# A nanobody against a bacterial UspA domain-containing protein

A phenylalanine at the end of a helix marked the site on this target, a bacterial UspA domain-containing protein. Nearby lay a histidine, the N-terminal methionine and an acidic pair.

Target sequence: MKILVGYDGTNAAKEALNLVKMHAKSFGATVDIVTSMEKGTENERERIEQAERGLEWAKSLFEDDNLECNTHLLIRGLAPGEDLVQFAEENQVDEIVVGVKRRSKVGKLLMGSTAQFIILQASCPVVSVK

Starting nanobody (VHH): QLQLVESGGGLVQAGGSMRLSCAASGSSLSYMGGWHRQAPGKQRELVAAILNGRTKYDDSVKGRFTISRDNTKNTVYLQMNSLKVEDTAVYYCARPDFSDGGTLYWGQGTQVTVSS

A model of the two together, with the target as the first chain:
């Protein structure tokens, strides 16, 4: 029983981590935290190091609850949405959780292309977190 | 808001069977549900969970308990067979409301008492 959460360091992704922690604890699921980078070239060393530190921080949120949590930095030449959907299929993920940014204007939600792709293409349930 | 109605508890002799039900009323399709129990003087513990057709059980109930769901009734079940006195507890269902950001809701609890 696995829950996948996409993490890009945004506040919406951090809210998604909070939801995943609650679900994993209440239903005994393992957690995969995934950051997708399409390319690992050019100035990429610094970006890779930042992504790895972000994943380490995100994982630390799960340590106190005795939850199995794994982090993954994916650099596979795929757009992030495609990469997360493919990872979910490869790893038999049961739920995908993604953060969705709110615009300040009248609370209207704007869903990025990554979140739209995942919602439309994933073969398992997808939860968007505001 | 999501309302959870638990039913099916009561008194049963050891070796007997019982089925608990957790019906959700509200706007959310539920692909996940869990049963927790709390025995006197103990902490609440996860007994069984279902997530998108995959199930997980506490080792103490494996082979005796079965979690299932009926999406047409938006209901999650716990079938309990070969009951033991140690299964005596208040049983709580937990279910998320996906129209409310996946917030977890808990049932009021149903007493299961297994007599020897």
């Amino acid at each position: 029983m696995k829950i996948l959460v996409g993490y890009d360091g945004t506040n919406a992704a951090k809210e998604a981590l909070n939801l995943v922690k609650m679900h994993a604890k209440s239903f005994g699921a393992t957690v995969d935290i995934v950051t997708s980078m399409e390319k690992g070239t050019e100035n990429e060393r610094e970006r890779i190091e930042q992504a790895e530190r972000g994943l380490e921080w995100a994982k630390s949120l799960f340590e106190d609850d005795n939850l199995e949590c794994n982090t993954h930095l994916l650099i596979r030449g795929l757009a992030p949405g495609e990469d997360l959907v493919q990872f979910a299929e490869e790893n038999q993920v049961d739920e995908i959780v993604v953060g969705v940014k709110r615009r300040s204007k009248v609370g209207k939600l704007l869903m990025g292309s990554t979140a739209q792709f995942i919602i439309l293409q994933a073969s398992c349930p997808v939860v968007s977190v505001k | 808001q999501l309302q959870l109605v638990e039913s099916g508890g009561g008194l049963v002799q050891a070796g007997g069977s019982m089925r608990l039900s957790c019906a959700a009323s509200g706007s959310s399709l539920s692909y996940m549900g869990g049963w927790h129990r709390q025995a006197p003087g103990k902490q609440r513990e996860l007994v069984a969970a279902i997530l998108n057709g995959r199930t997980k059980y506490d080792d103490s109930v494996k082979g005796r308990f079965t979690i299932s769901r009926d999406n047409t009734k938006n209901t999650v079940y716990l079938q309990m067979n070969s009951l033991k006195v140690e299964d005596t507890a208040v049983y709580y269902c937990a279910r998320p409301d996906f129209s409310d950001g996946g917030t977890l809701y808990w049932g009021q609890g149903t007493q299961v008492t297994v007599s020897s």

Structures and shifts in binding alike came from computation, and no experiment checked them. Numbering ran sequentially along each chain rather than following an antibody scheme. All substitutions were in the binder, and each design was compared with the parent sequence, the best one up to that point.

## CDR2 and the helix histidine

The first design changed leucine 51 to histidine in CDR2 and glycine 102 to asparagine in CDR3, and was predicted to impair binding severely. In the parent sequence, Leu51 lay against target Met1 and Asp94, while the Gly102 backbone hydrogen-bonded to target His23. The variant could not be placed reliably, so neither substitution could be singled out.

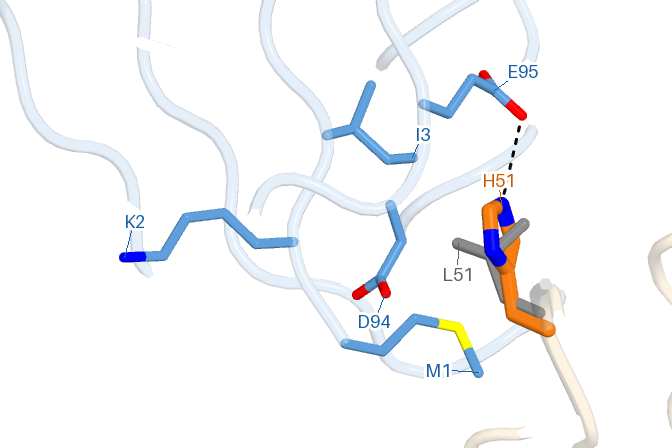
Leucine 51 to histidine near target Met1, Ile3, Asp94 and Glu95, with the old side chain gray, the new one orange and target residues blue. The close-ups each come from a single predicted structure, whose polar contacts are dashed; a bond that most other predictions lack is treated as absent in the text.

With asparagine 52 to valine and glycine 102 to glutamate, the modelled interaction got far weaker. Asn52 in CDR2 had rested on target Pro125, but the new complex was too uncertain to show what replaced that contact.

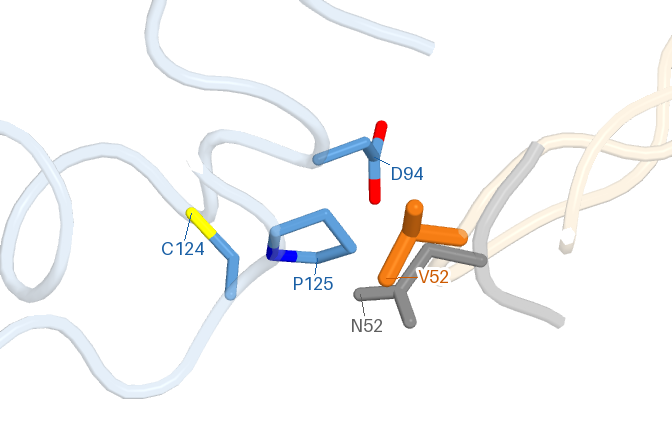
Asparagine 52 to valine, overlaid on the parent's pose, beside target Asp94, Cys124 and Pro125.

Leucine 29 to serine with arginine 54 to glycine was predicted to improve binding, and both were carried forward. Position 29 in CDR1 had no lasting target contact in either form. In CDR2, Arg54 had touched target Met1 and formed a salt bridge with target Asp94, whereas Gly54 hydrogen-bonded to that aspartate through its backbone. Binder Leu51 gained contact with target Ile3 and Glu95, although binder Lys56 lost its hold on target Gly28. Glycine's small size and flexibility may have let the loop settle closer.

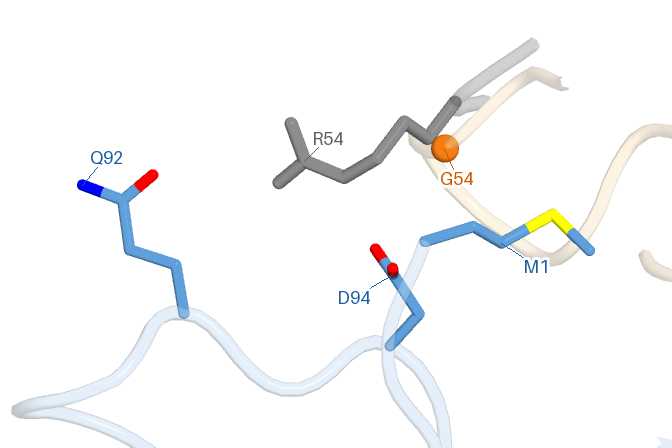
Arginine 54 to glycine beside target Met1, Gln92 and Asp94.

Changing glycine 53 to histidine and glycine 102 to valine made the modelled interaction much weaker. Gly53 in CDR2 had only grazed target Asp94, and no dependable arrangement emerged for the variant. A side chain at binder position 102 may have obstructed the backbone's approach to target His23.

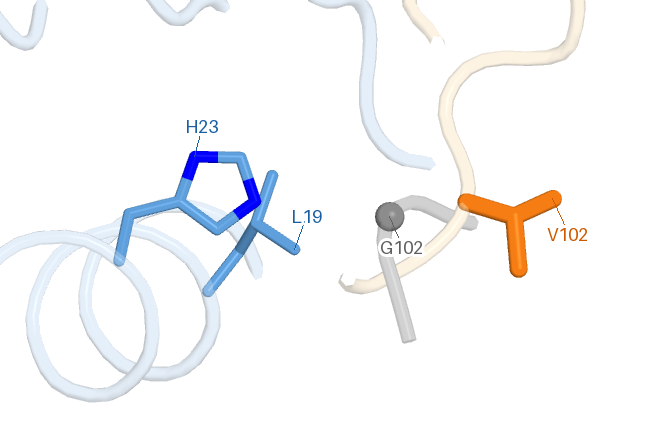
Glycine 102 to valine near target Leu19 and His23.

## CDR3 along the helix

Threonine 103 to lysine and leucine 104 to isoleucine strengthened the modelled interaction, giving a new parent sequence. Position 103 brushed target Met22 before and after. Ile104 kept leucine's contacts with target Met22, His23 and Phe27 and added Ser26, while binder Tyr31 gained packing against target Glu95. The differently branched isoleucine may have fitted the helix better, though its effect was not isolated.

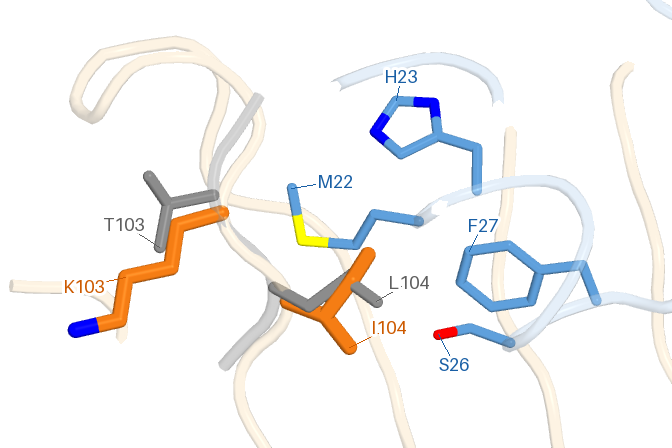
Leucine 104 to isoleucine and threonine 103 to lysine along target Met22, His23, Ser26 and Phe27.

## The loops around the acidic pair and the histidine

Tyrosine 31 to valine with lysine 103 to glutamine was predicted to impair binding. In CDR1, Tyr31 had hydrogen-bonded to target Glu95 and lain against both it and Pro125. Valine, shorter and lacking a hydroxyl, made no steady contact. Gln103 only skimmed target Leu19 and Met22, so the missing tyrosine seemed the likelier cause, despite a new contact between binder Met32 and target Glu95.

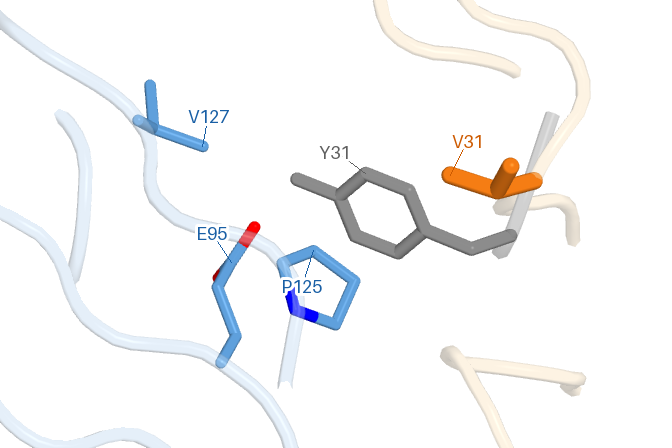
Tyrosine 31 to valine beside target Glu95, Pro125 and Val127.

A design combining tyrosine 31 to histidine and methionine 32 to leucine had a far weaker modelled interaction. In the parent sequence, these CDR1 neighbors spanned the site, with Tyr31 on target Glu95 and Pro125 and Met32 on target His23 and Phe27. The replacements may have lacked the reach, but there was no trustworthy pose to confirm this.

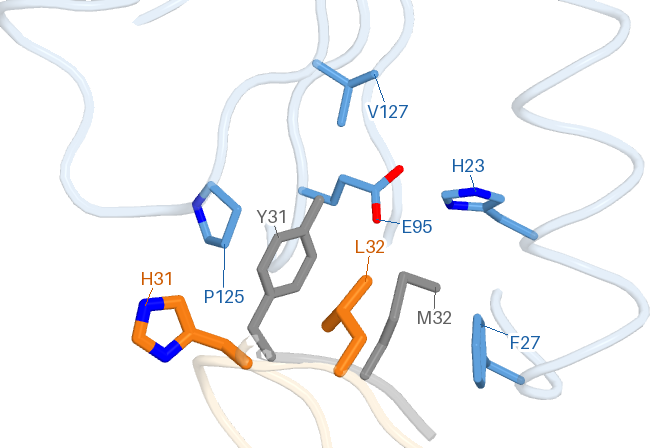
Tyrosine 31 to histidine and methionine 32 to leucine among target His23, Phe27, Glu95 and Pro125.

Glycine 53 to lysine with glycine 102 to phenylalanine was predicted to impair binding greatly. Lysine could in principle have complemented target Asp94, but the binder found no convincing placement. Crowding of target His23 by the new ring was a plausible reason.

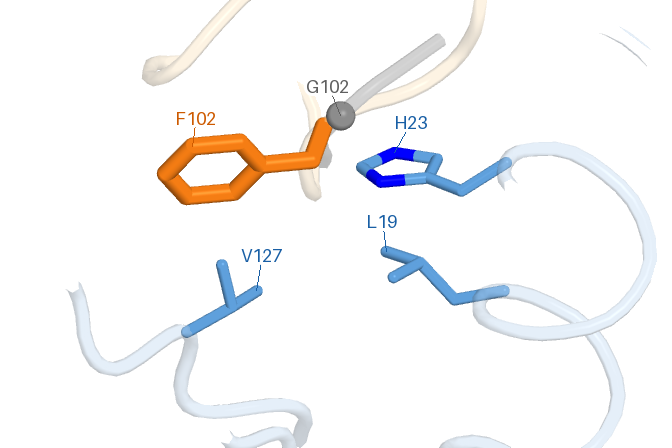
Glycine 102 to phenylalanine near target Leu19, His23 and Val127.

After glycine 54 to aspartate and proline 96 to glutamate, the modelled interaction got weaker. Asp54 traded the backbone hydrogen bond to target Asp94 for a bond to the backbone of target Met1, and sat close to the aspartate's negative charge. In CDR3, Glu96 kept proline's contact with target Phe27 and added His23, but approached target Glu95. Repulsion probably contributed at either position or both. Binder Phe98 also shifted from target His23 to Pro125, and CDR2 lost packing against target Ile3 and Asp94.

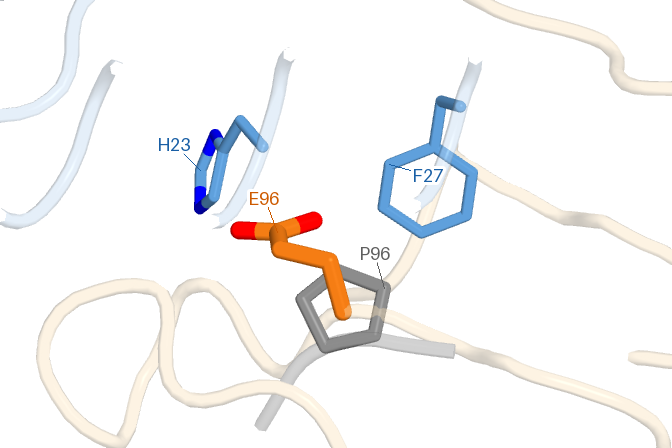
Proline 96 to glutamate beside target His23 and Phe27.

Glycine 53 to tyrosine and glycine 102 to leucine weakened the modelled interaction sharply. Bulky groups replaced the glycines facing target Asp94 and His23, respectively. The resulting pose was too doubtful to interpret, though the outcome again fitted a shortage of room near the histidine.

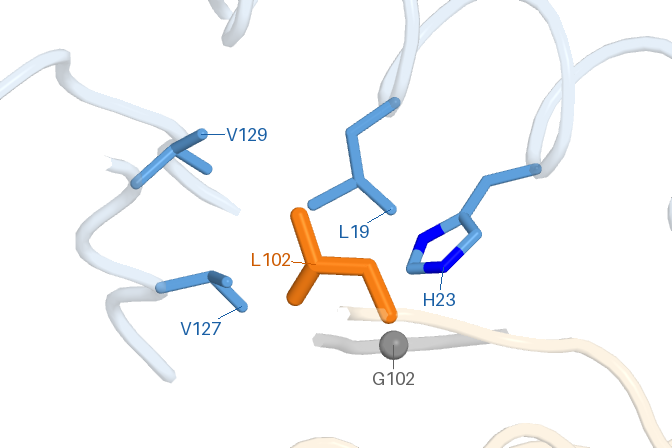
Glycine 102 to leucine, overlaid on the parent's pose, near target Leu19, His23, Val127 and Val129.

## The phenylalanine and the N-terminus

Methionine 32 to isoleucine with glycine 53 to arginine was predicted to impair binding. Ile32 still touched target Phe27 but no longer reached His23, and binder Tyr31 lost its packing against target Glu95. Arg53, like glycine, hardly met target Asp94, which suggested that losing the long, flexible methionine mattered more.

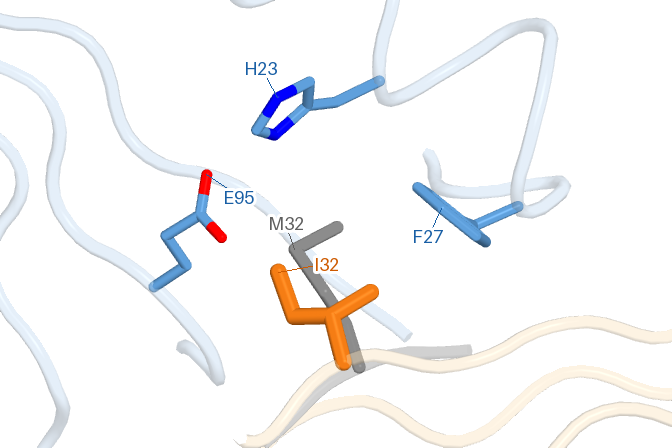
Methionine 32 to isoleucine among target His23, Phe27 and Glu95.

With glycine 33 to arginine and lysine 56 to arginine, the modelled interaction got far weaker. Position 33 in CDR1 stayed in marginal contact with target Phe27. In CDR2, Arg56 lay against target Gly28 and hydrogen-bonded to its backbone, where lysine had only brushed it, while binder Leu51 lost target Ile3. These contacts did not explain so large a decline.

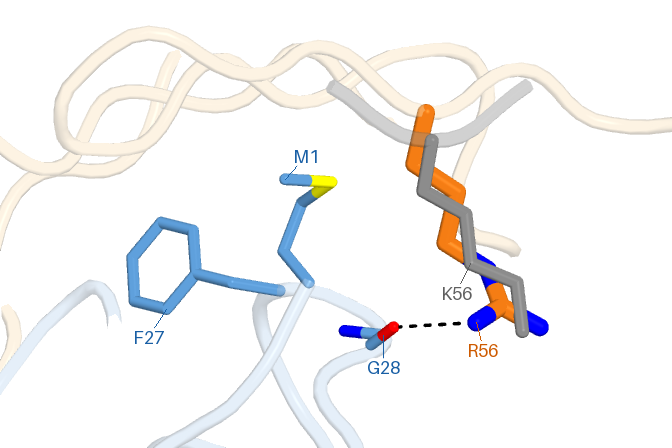
Lysine 56 to arginine near target Met1, Phe27 and Gly28.

Leucine 51 to isoleucine, made alone, was predicted to improve binding and entered the parent sequence. Ile51 retained target Met1, Ile3 and Asp94, but exchanged target Glu95 for Phe27. Moving the side chain's branch apparently gave it a better nonpolar partner, an aromatic ring in place of an acidic residue.

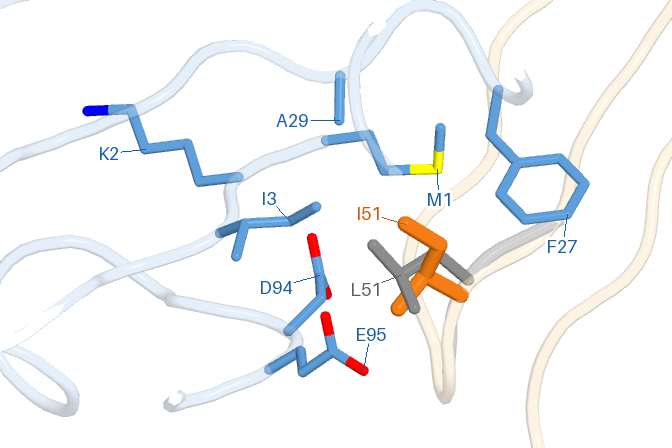
Leucine 51 to isoleucine among target Met1, Ile3, Phe27, Asp94 and Glu95.

The single substitution methionine 32 to glutamate made the modelled interaction much weaker. Its packing against target His23 and Phe27 disappeared, and the carboxylate lay near target Glu95. Binder Tyr31 also lost its hold on target Glu95 and Pro125. Like charges and lost nonpolar contact probably unsettled CDR1, outweighing packing gained by binder His36 on target Ser26 and binder Pro96 on target Phe27.

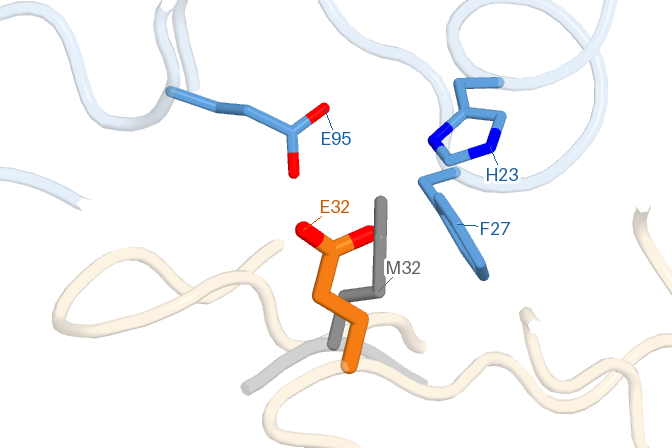
Methionine 32 to glutamate beside target His23, Phe27 and Glu95.

Glycine 53 to arginine with threonine 55 to isoleucine was predicted to improve binding, and both were kept. These CDR2 positions remained in only glancing contact with target Asp94 and Met1, respectively, while binder Lys56 regained its hydrogen bond to the backbone of target Gly28. A change in loop shape or charge may have helped, but the direct contacts offered little explanation.

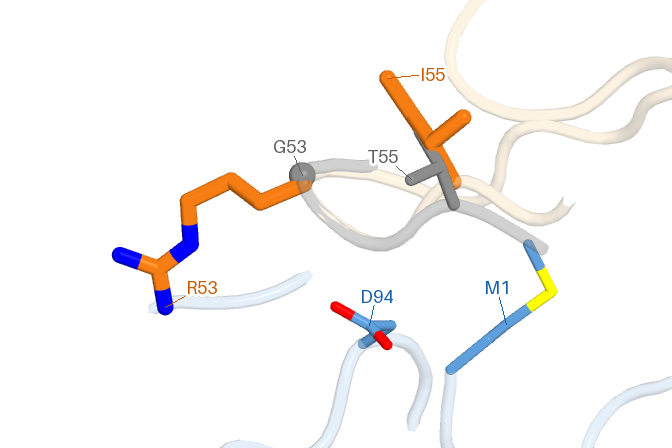
Glycine 53 to arginine and threonine 55 to isoleucine near target Met1 and Asp94.

## The whole interface

That last design ranked highest and was predicted to bind far better than the start. It carried Ser29, Ile51, Arg53, Gly54, Ile55, Lys103 and Ile104.

Final sequence: QLQLVESGGGLVQAGGSMRLSCAASGSSSSYMGGWHRQAPGKQRELVAAIINRGIKYDDSVKGRFTISRDNTKNTVYLQMNSLKVEDTAVYYCARPDFSDGGKIYWGQGTQVTVSS

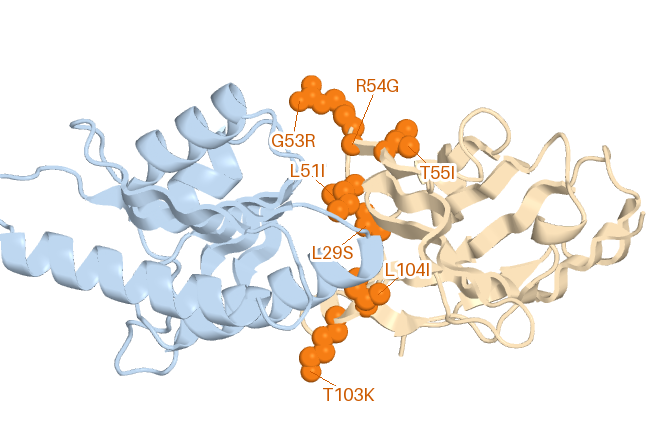
The final complex, with the target pale blue, the binder pale orange and side chains that differ from the start as orange spheres.

The predictions favored nonpolar side chains around target Phe27, supplied by binder Met32, Leu46, Ala49, Ile51, Ala94 and Ile104. The clearest evidence came from single substitutions, which preferred isoleucine over leucine at 51 and methionine over glutamate at 32. Binder Phe98 extended the nonpolar contact to target Val127.

Around that patch, the favored designs held hydrogen bonds from binder Tyr31, Gly54 and Gly102 to target Glu95, Asp94 and His23, respectively, and from binder His36 and Lys56 to the target backbone at Ser26 and Gly28.

The predictions argued against acidic side chains near target Asp94 and Glu95, and against shorter replacements for binder Tyr31 or Met32. They also favored leaving binder position 102 as glycine: every design with a side chain there fared far worse, although each carried a CDR2 substitution as well.